# Tuning a helical minibinder against a Streptomyces AraC-family regulator

The surface covered by this 77-residue minibinder combined an exposed helix, some neighboring strands and their loops, with hydrophobic side chains set among several arginines. It belonged to an AraC-family transcriptional regulator from Streptomyces, and the sequence used may represent just one domain. All structures were computed, and every verdict rests on a prediction about the interface, with no affinity measured.

Target sequence: MTRKASSKIDYFTSAASGVEFLLGRLDGYRYSPHLHDTFIVAALSHGVAALSIGGRPYSPRVAQLIFCNPFEVHDGAARGGGLSYRASYPSEPLLHRIAAESAAAPLRGAVRFTEPVVDDPVGSAMFLKAHESSRRGECTLEAEESLFTTYAYCLSRYAGVRLAEAGQEDGPIDRAVTLLCDDYAAKVTLSDFIDEARVPRQRLISAFRRRTGLTPHAFLVNRRIIAAKQLLRSGEQASAVAVSTGFSDQAHLIRTFKARIGVTPGAYQQAVRER

Starting binder: MSEKDEIIALAEKLLASDDDDDDKWAQANVSLFGYAMTDYPSDSPVQKLAKQLMKAVEAGRDTRDNIRAILKALRKA

Computed backbone of the complex, before any changes:
Amino acid sequence: MTRKASSKIDYFTSAASGVEFLLGRLDGYRYSPHLHDTFIVAALSHGVAALSIGGRPYSPRVAQLIFCNPFEVHDGAARGGGLSYRASYPSEPLLHRIAAESAAAPLRGAVRFTEPVVDDPVGSAMFLKAHESSRRGECTLEAEESLFTTYAYCLSRYAGVRLAEAGQEDGPIDRAVTLLCDDYAAKVTLSDFIDEARVPRQRLISAFRRRTGLTPHAFLVNRRIIAAKQLLRSGEQASAVAVSTGFSDQAHLIRTFKARIGVTPGAYQQAVRER
Amino acid sequence: MSEKDEIIALAEKLLASDDDDDDKWAQANVSLFGYAMTDYPSDSPVQKLAKQLMKAVEAGRDTRDNIRAILKALRKA
Repeated sequence: MTRKASSKIDYFTSAASGVEFLLGRLDGYRYSPHLHDTFIVAALSHGVAALSIGGRPYSPRVAQLIFCNPFEVHDGAARGGGLSYRASYPSEPLLHRIAAESAAAPLRGAVRFTEPVVDDPVGSAMFLKAHESSRRGECTLEAEESLFTTYAYCLSRYAGVRLAEAGQEDGPIDRAVTLLCDDYAAKVTLSDFIDEARVPRQRLISAFRRRTGLTPHAFLVNRRIIAAKQLLRSGEQASAVAVSTGFSDQAHLIRTFKARIGVTPGAYQQAVRER
Repeated sequence: MSEKDEIIALAEKLLASDDDDDDKWAQANVSLFGYAMTDYPSDSPVQKLAKQLMKAVEAGRDTRDNIRAILKALRKA
């Protein structure tokens, strides 16, 4: 049975970043021209859109990135068939801050994207991943890392922000490693690292990866799994282990543990206890 | 036809053709990745294959085998 799909729009705000997001699945929907005081960073996962941005028409498709600067008039519709897309609405102060923290030299003037639609399969996939991480909300650190990394990527390529080379941050990175080793069970945010390390967000992530070989999120996950193995060996139940090691729930622990160890926490516990 | 079925059909049509159009392959790659990210758990076989697909894209490698693997997994799920 062939039916016209109804439009479904899911708005949410990330507690980690304060950014508003939209996940849309549209068929036949058209909205009137409007503007806002935020940027738009968006990408499609299915279909083709018909957009007007700054009075000019565009037909963005999958594997492209879409940008609107603050106060640019825009509209949109599906261009035949279904359309699936994700959008984010970062504030001008947020993107200016990310640009300033990432730049090799002080910024000159307002940050603006120079092209509203660009071909970038890698960048669009980065954005789709960052958007989904923010939607799921399973790990605040992962959501912040992916989102701010994606924004820095976009600013560097499409807004003329030259990224700074990673500097000498050994002391701050040692403190960040200590934070993750000691407080792995807590909700850890990039703000915790910034306060502790006094290093800009993008420099922190890149320096941490250079020093440890892992992103802060990947390091945190490994630390939590190490702790989980120890607790499972001592006889703790998987539900209690999830809570005490900082996983959102038992299902989250099971998925992550199996991905890293190759067996479920329960199977691991049984195997190590049968010695 | 569901979004899943449309994405599969487009990817299958592309695999069956001699098409050299890099834009069509890029669209198929990102569509499969986006669908996998949205509709499957982060540790699922589908998401693992989708992440491998995008690593091949980043490296400039051919993605046909990655797409075939994802399509097989999508039809099972």

Each design added one binder mutation to the current lead, which at first was the starting sequence, and was compared with that lead.

## The target-facing side of helix 2

F33P replaced a binder phenylalanine that lay against Ala125 and Lys129 of the target helix. Predicted affinity fell steeply. The mutant could not be placed reliably on the target, so its contacts were unknown. Proline removes the aromatic surface and lacks the amide hydrogen needed within a helix, and either could have been responsible.

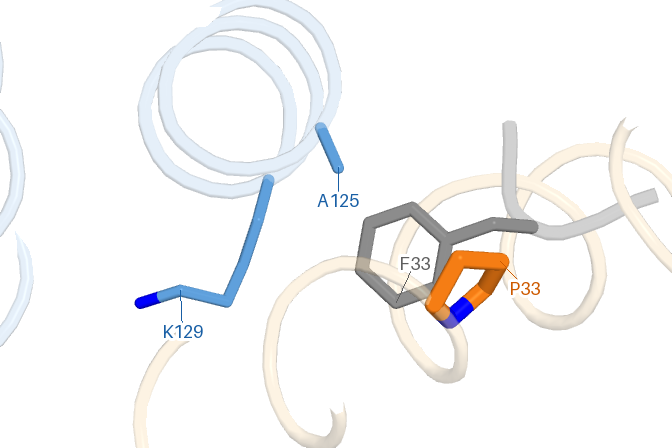
F33P beside target Ala125 and Lys129, with the old side chain in gray, the new one in orange and target residues in blue. The close-ups each come from a single predicted structure, whose polar contacts are dashed; the text goes by what most predictions agree on, which may be fewer bonds.

S31H changed a serine that hydrogen-bonded to the backbone of target Ser45. This was computed to be highly unfavorable, and no trustworthy binding mode emerged. A serine that reaches the opposing backbone sits very close to it, so there was probably too little room for an imidazole ring.

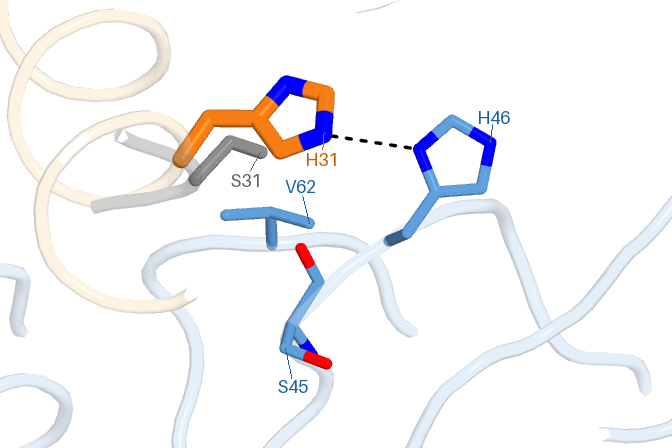
S31H with target Ser45, His46 and Val62.

V30M altered the valine nestled among target Val62, Ala63 and Pro121. The design underperformed badly in silico, leaving its position on the target uncertain. Methionine is also hydrophobic, but its longer, unbranched chain may have overfilled a space suited to valine.

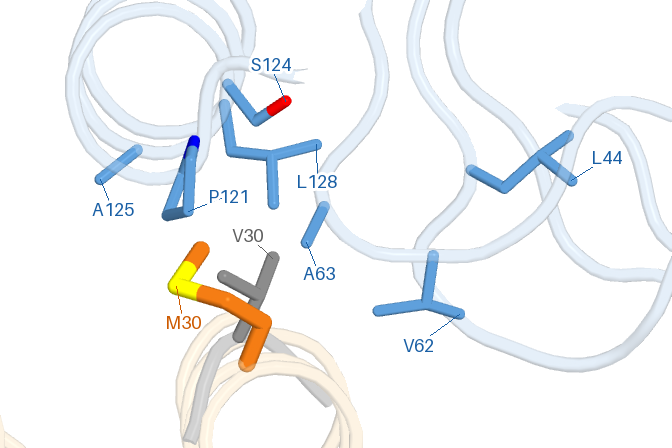
V30M among target Leu44, Val62, Ala63, Pro121, Ser124, Ala125 and Leu128.

## The outer helices

In helix 1, E6Q neutralized a glutamate that both rested against target His46 and hydrogen-bonded to it. The mutation was predicted to be tolerated, with no real gain, and the lead stayed as it was. Gln6 kept both interactions, suggesting that shape and hydrogen bonding mattered more here than charge.

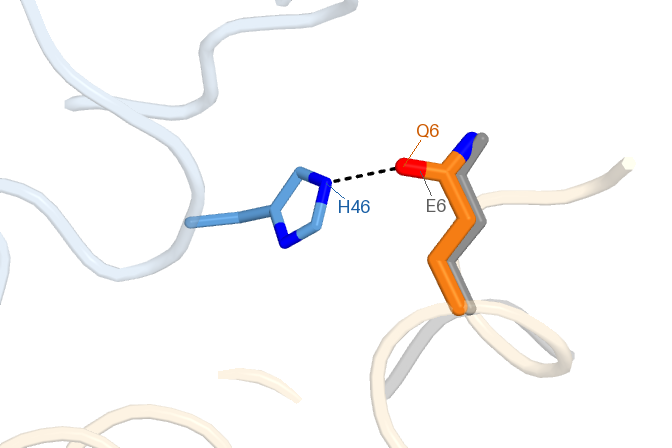
E6Q next to target His46.

R75K, in helix 4, exchanged an arginine that had no persistent contact with the target. Predicted affinity was essentially unchanged, and Arg75 was retained. The lysine also stayed clear of the target, so this conservative swap presumably had little to influence.

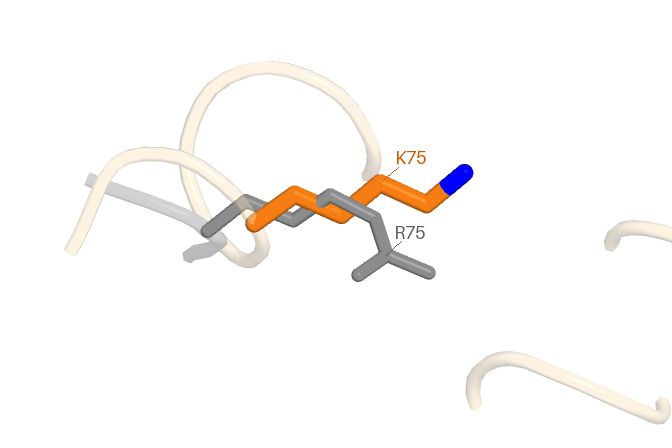
R75K, with no target residue near enough to be drawn.

## Helix 2 around the target's Val62 and Pro121

Q27W put a tryptophan in place of the glutamine lying along target Arg61 and Val62. It was predicted to be severely damaging. The model gave no dependable arrangement of the complex, but a rigid indole plausibly could not fit where a slender, flexible side chain had.

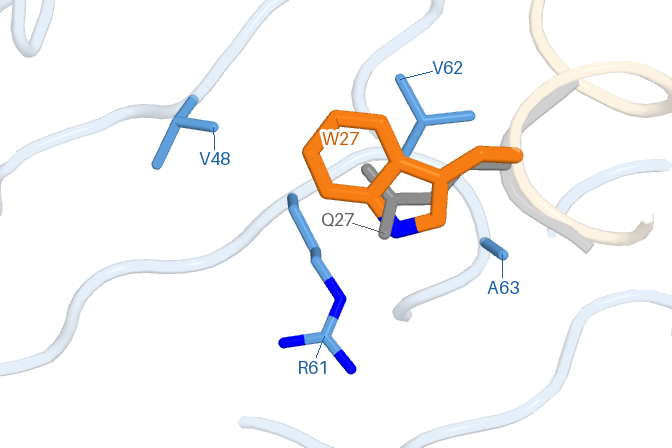
Q27W with target Val48, Arg61, Val62 and Ala63.

Q27N shortened that same glutamine beside Arg61 and Val62 by one methylene. The design performed about as well as the current lead in silico and was not adopted. Asn27 only grazed target Val62 and Ala63, and binder Ser31 lost its hydrogen bond to the Ser45 backbone. Position 27 thus seemed to accept less bulk far more readily than extra bulk, and the Ser31 bond appeared dispensable in this setting.

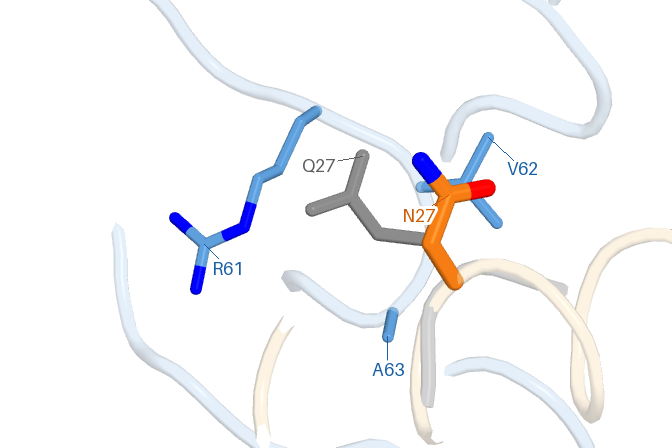
Q27N near target Arg61, Val62 and Ala63.

S31D introduced a carboxylate where the lead's serine bonded to the backbone of target Ser45. Predicted affinity dropped sharply, and the binder's placement became unreliable. Since Q27N had shed that bond at no apparent cost, crowding was a likelier explanation for both this result and S31H. Partly burying a charge may have added to the penalty.

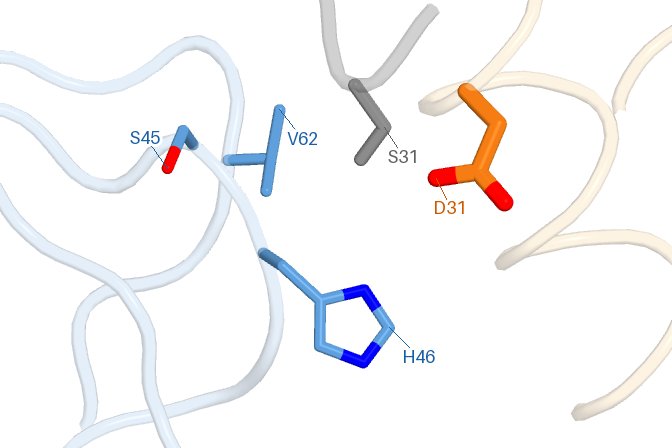
S31D with target Ser45, His46 and Val62.

A26I enlarged the alanine that touched target Pro121. The mutation was computed to be unfavorable, though less so than the preceding one. No convincing complex was obtained. Isoleucine may have held helix 2 away from a proline ring that a methyl group could approach closely.

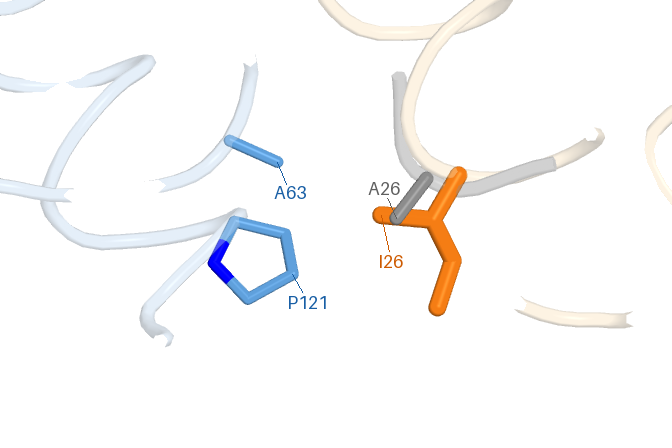
A26I beside target Ala63 and Pro121.

V30A trimmed the valine in contact with target Val62, Ala63 and Pro121. This was predicted to be very damaging, again without a well-defined binding mode. Alanine probably left a hydrophobic gap. Taken with V30M, the result pointed to a site that needed a closely matched size and shape.

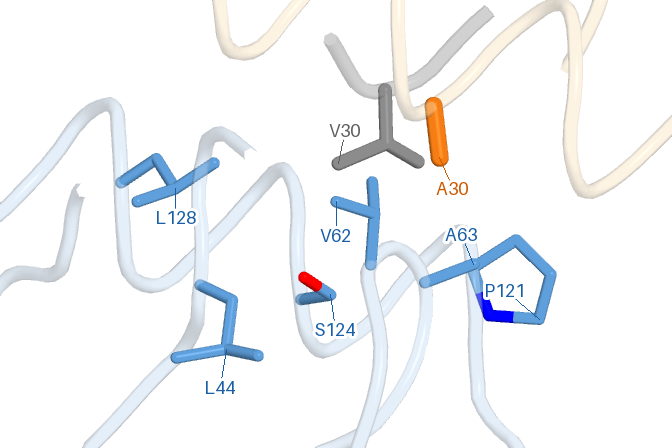
V30A among target Leu44, Val62, Pro121, Ser124 and Leu128.

## Helix 3 against the target helix

M54F replaced a methionine whose only target partner was Ala125. Predicted affinity rose, and this design became the current lead. Phe54 touched Met126 and Lys129 as well as Ala125. Nearby, binder Val57 came into contact with target Val122, while binder Glu58 lost its contact there. The broad ring probably covered more of the target helix's nonpolar surface, including the hydrocarbon stem of the lysine.

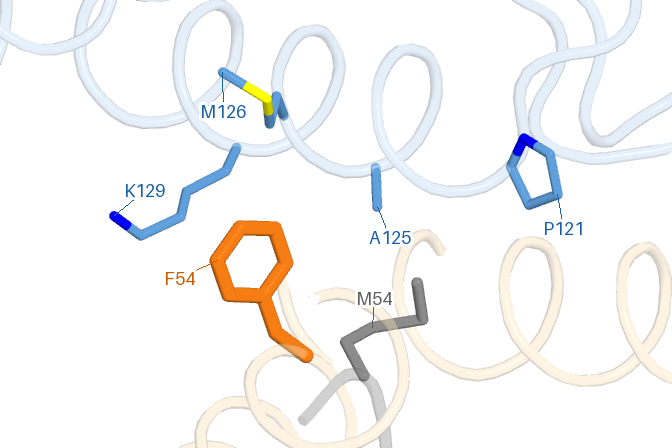
M54F with target Pro121, Ala125, Met126 and Lys129.

## Helix 1 at the target's strands

E3Y, made on the Phe54 lead, removed a glutamate that formed a salt bridge with target Arg25, hydrogen-bonded to Ser84 and leaned on His46. The design underperformed by a wide margin in silico and was dropped. Tyr3 lay against all three residues and hydrogen-bonded to target Ser45, and binder Asp43 regained a contact with target Arg255. These contacts apparently could not make up for losing a carboxylate suited to this polar, positively charged patch.

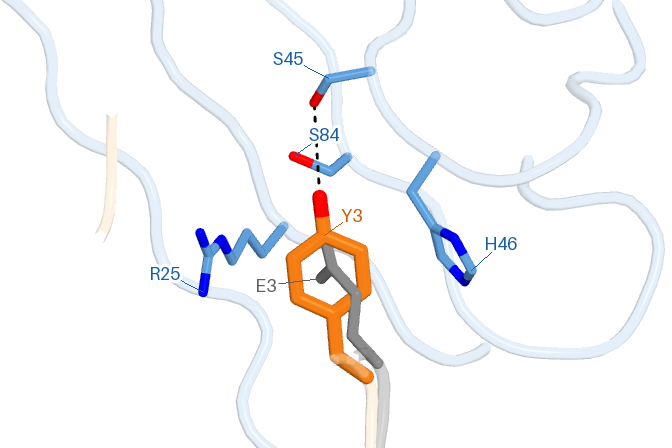
E3Y with target Arg25, Ser45, His46 and Ser84, the old binder overlaid on the new pose.

## Along the target helix, from Val122 to Arg136

V57I added one carbon to the helix 3 valine that now met target Val122. It was predicted to be strongly advantageous and joined M54F in the current lead. Ile57 had the same partner, so the contacts alone did not explain the size of the gain. A snugger hydrophobic fit was one possibility, and another was that isoleucine suits a helix somewhat better than valine does.

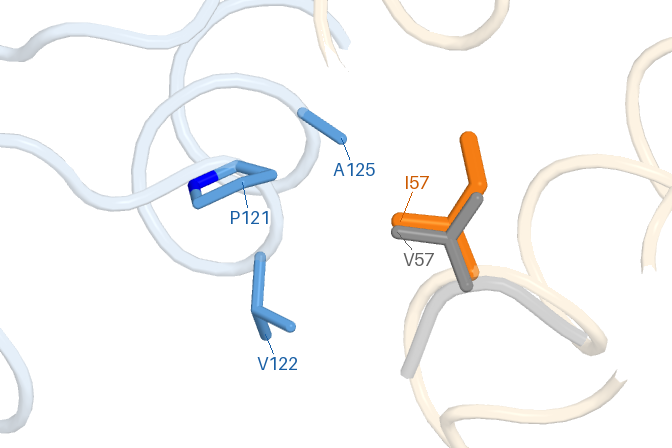
V57I with target Pro121, Val122 and Ala125.

M37I changed the methionine at the end of helix 2, which in this lead touched target Leu128, Lys129 and Glu132 while its backbone hydrogen-bonded to Arg136. The design outperformed the lead in silico and replaced it. Ile37 gave up Lys129 but kept the other interactions, so the gain did not come from additional partners. A compact, less flexible side chain may have settled against Leu128 at a lower entropic cost.

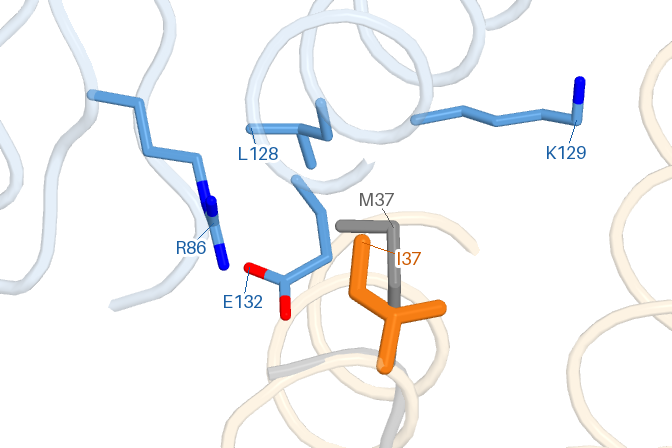
M37I with target Arg86, Leu128, Lys129 and Glu132, the old binder overlaid on the new pose.

Q47Y substituted a helix 3 glutamine that only brushed target Arg136. The change was computed to be roughly neutral and was not kept. Tyr47 made fuller contact with the arginine, but binder Ser42 lost its hydrogen bond to that same residue. One interaction may simply have been traded for another.

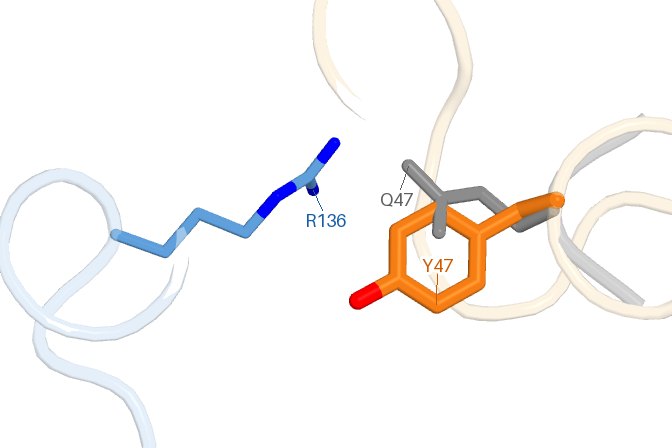
Q47Y beside target Arg136.

## What this target wants from a binder

The best design overall carried M37I, M54F and V57I. Its predicted affinity was far above that of the starting binder, and its interface was modelled with confidence.

Final binder: MSEKDEIIALAEKLLASDDDDDDKWAQANVSLFGYAITDYPSDSPVQKLAKQLFKAIEAGRDTRDNIRAILKALRKA

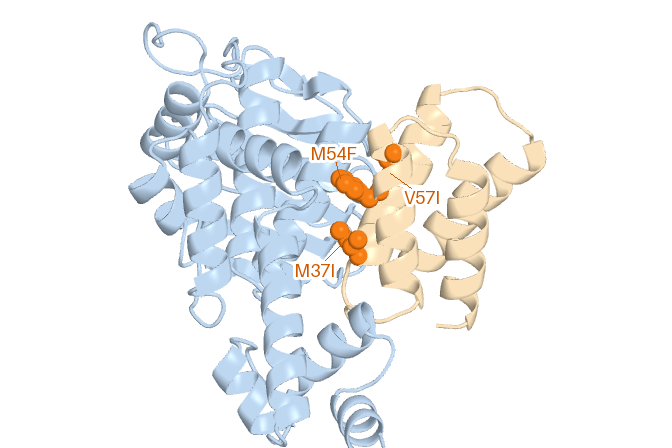
The final complex, with the target in pale blue, the binder in pale orange and side chains that differ from the start as orange spheres.

The predictions favored a closely fitted helix 2. That meant a small residue at binder position 26 against target Pro121, valine at 30 among Val62, Ala63 and Pro121, and serine at 31 near the Ser45 backbone. Phe33 covered target Ala125 and Lys129, although only proline was tried in its place, and position 27 accepted either glutamine or asparagine.

All the predicted gains came from adjusting hydrophobic side chains along the target helix. The preferred residues were isoleucine at 37 against Leu128 and Glu132, phenylalanine at 54 across Ala125, Met126 and Lys129, and isoleucine at 57, which in the final model reached both Val122 and Ala125.

At the polar rim, the predictions preferred glutamate to tyrosine at binder position 3. The final model kept its hydrogen bond to target Ser84, though not its salt bridge. Either glutamate or glutamine served at position 6 beside target His46. The binder loop from Thr38 to Asp43, which was never mutated, engaged several target arginines, including salt bridges from Asp39 to Arg25 and Arg135.

The predictions argued against extra bulk at 26, 27 or 31, a negative charge at 31, a longer or shorter side chain at 30, and proline within helix 2. They also gave no reason to add contacts for their own sake, since fit and matching chemistry appeared to matter more.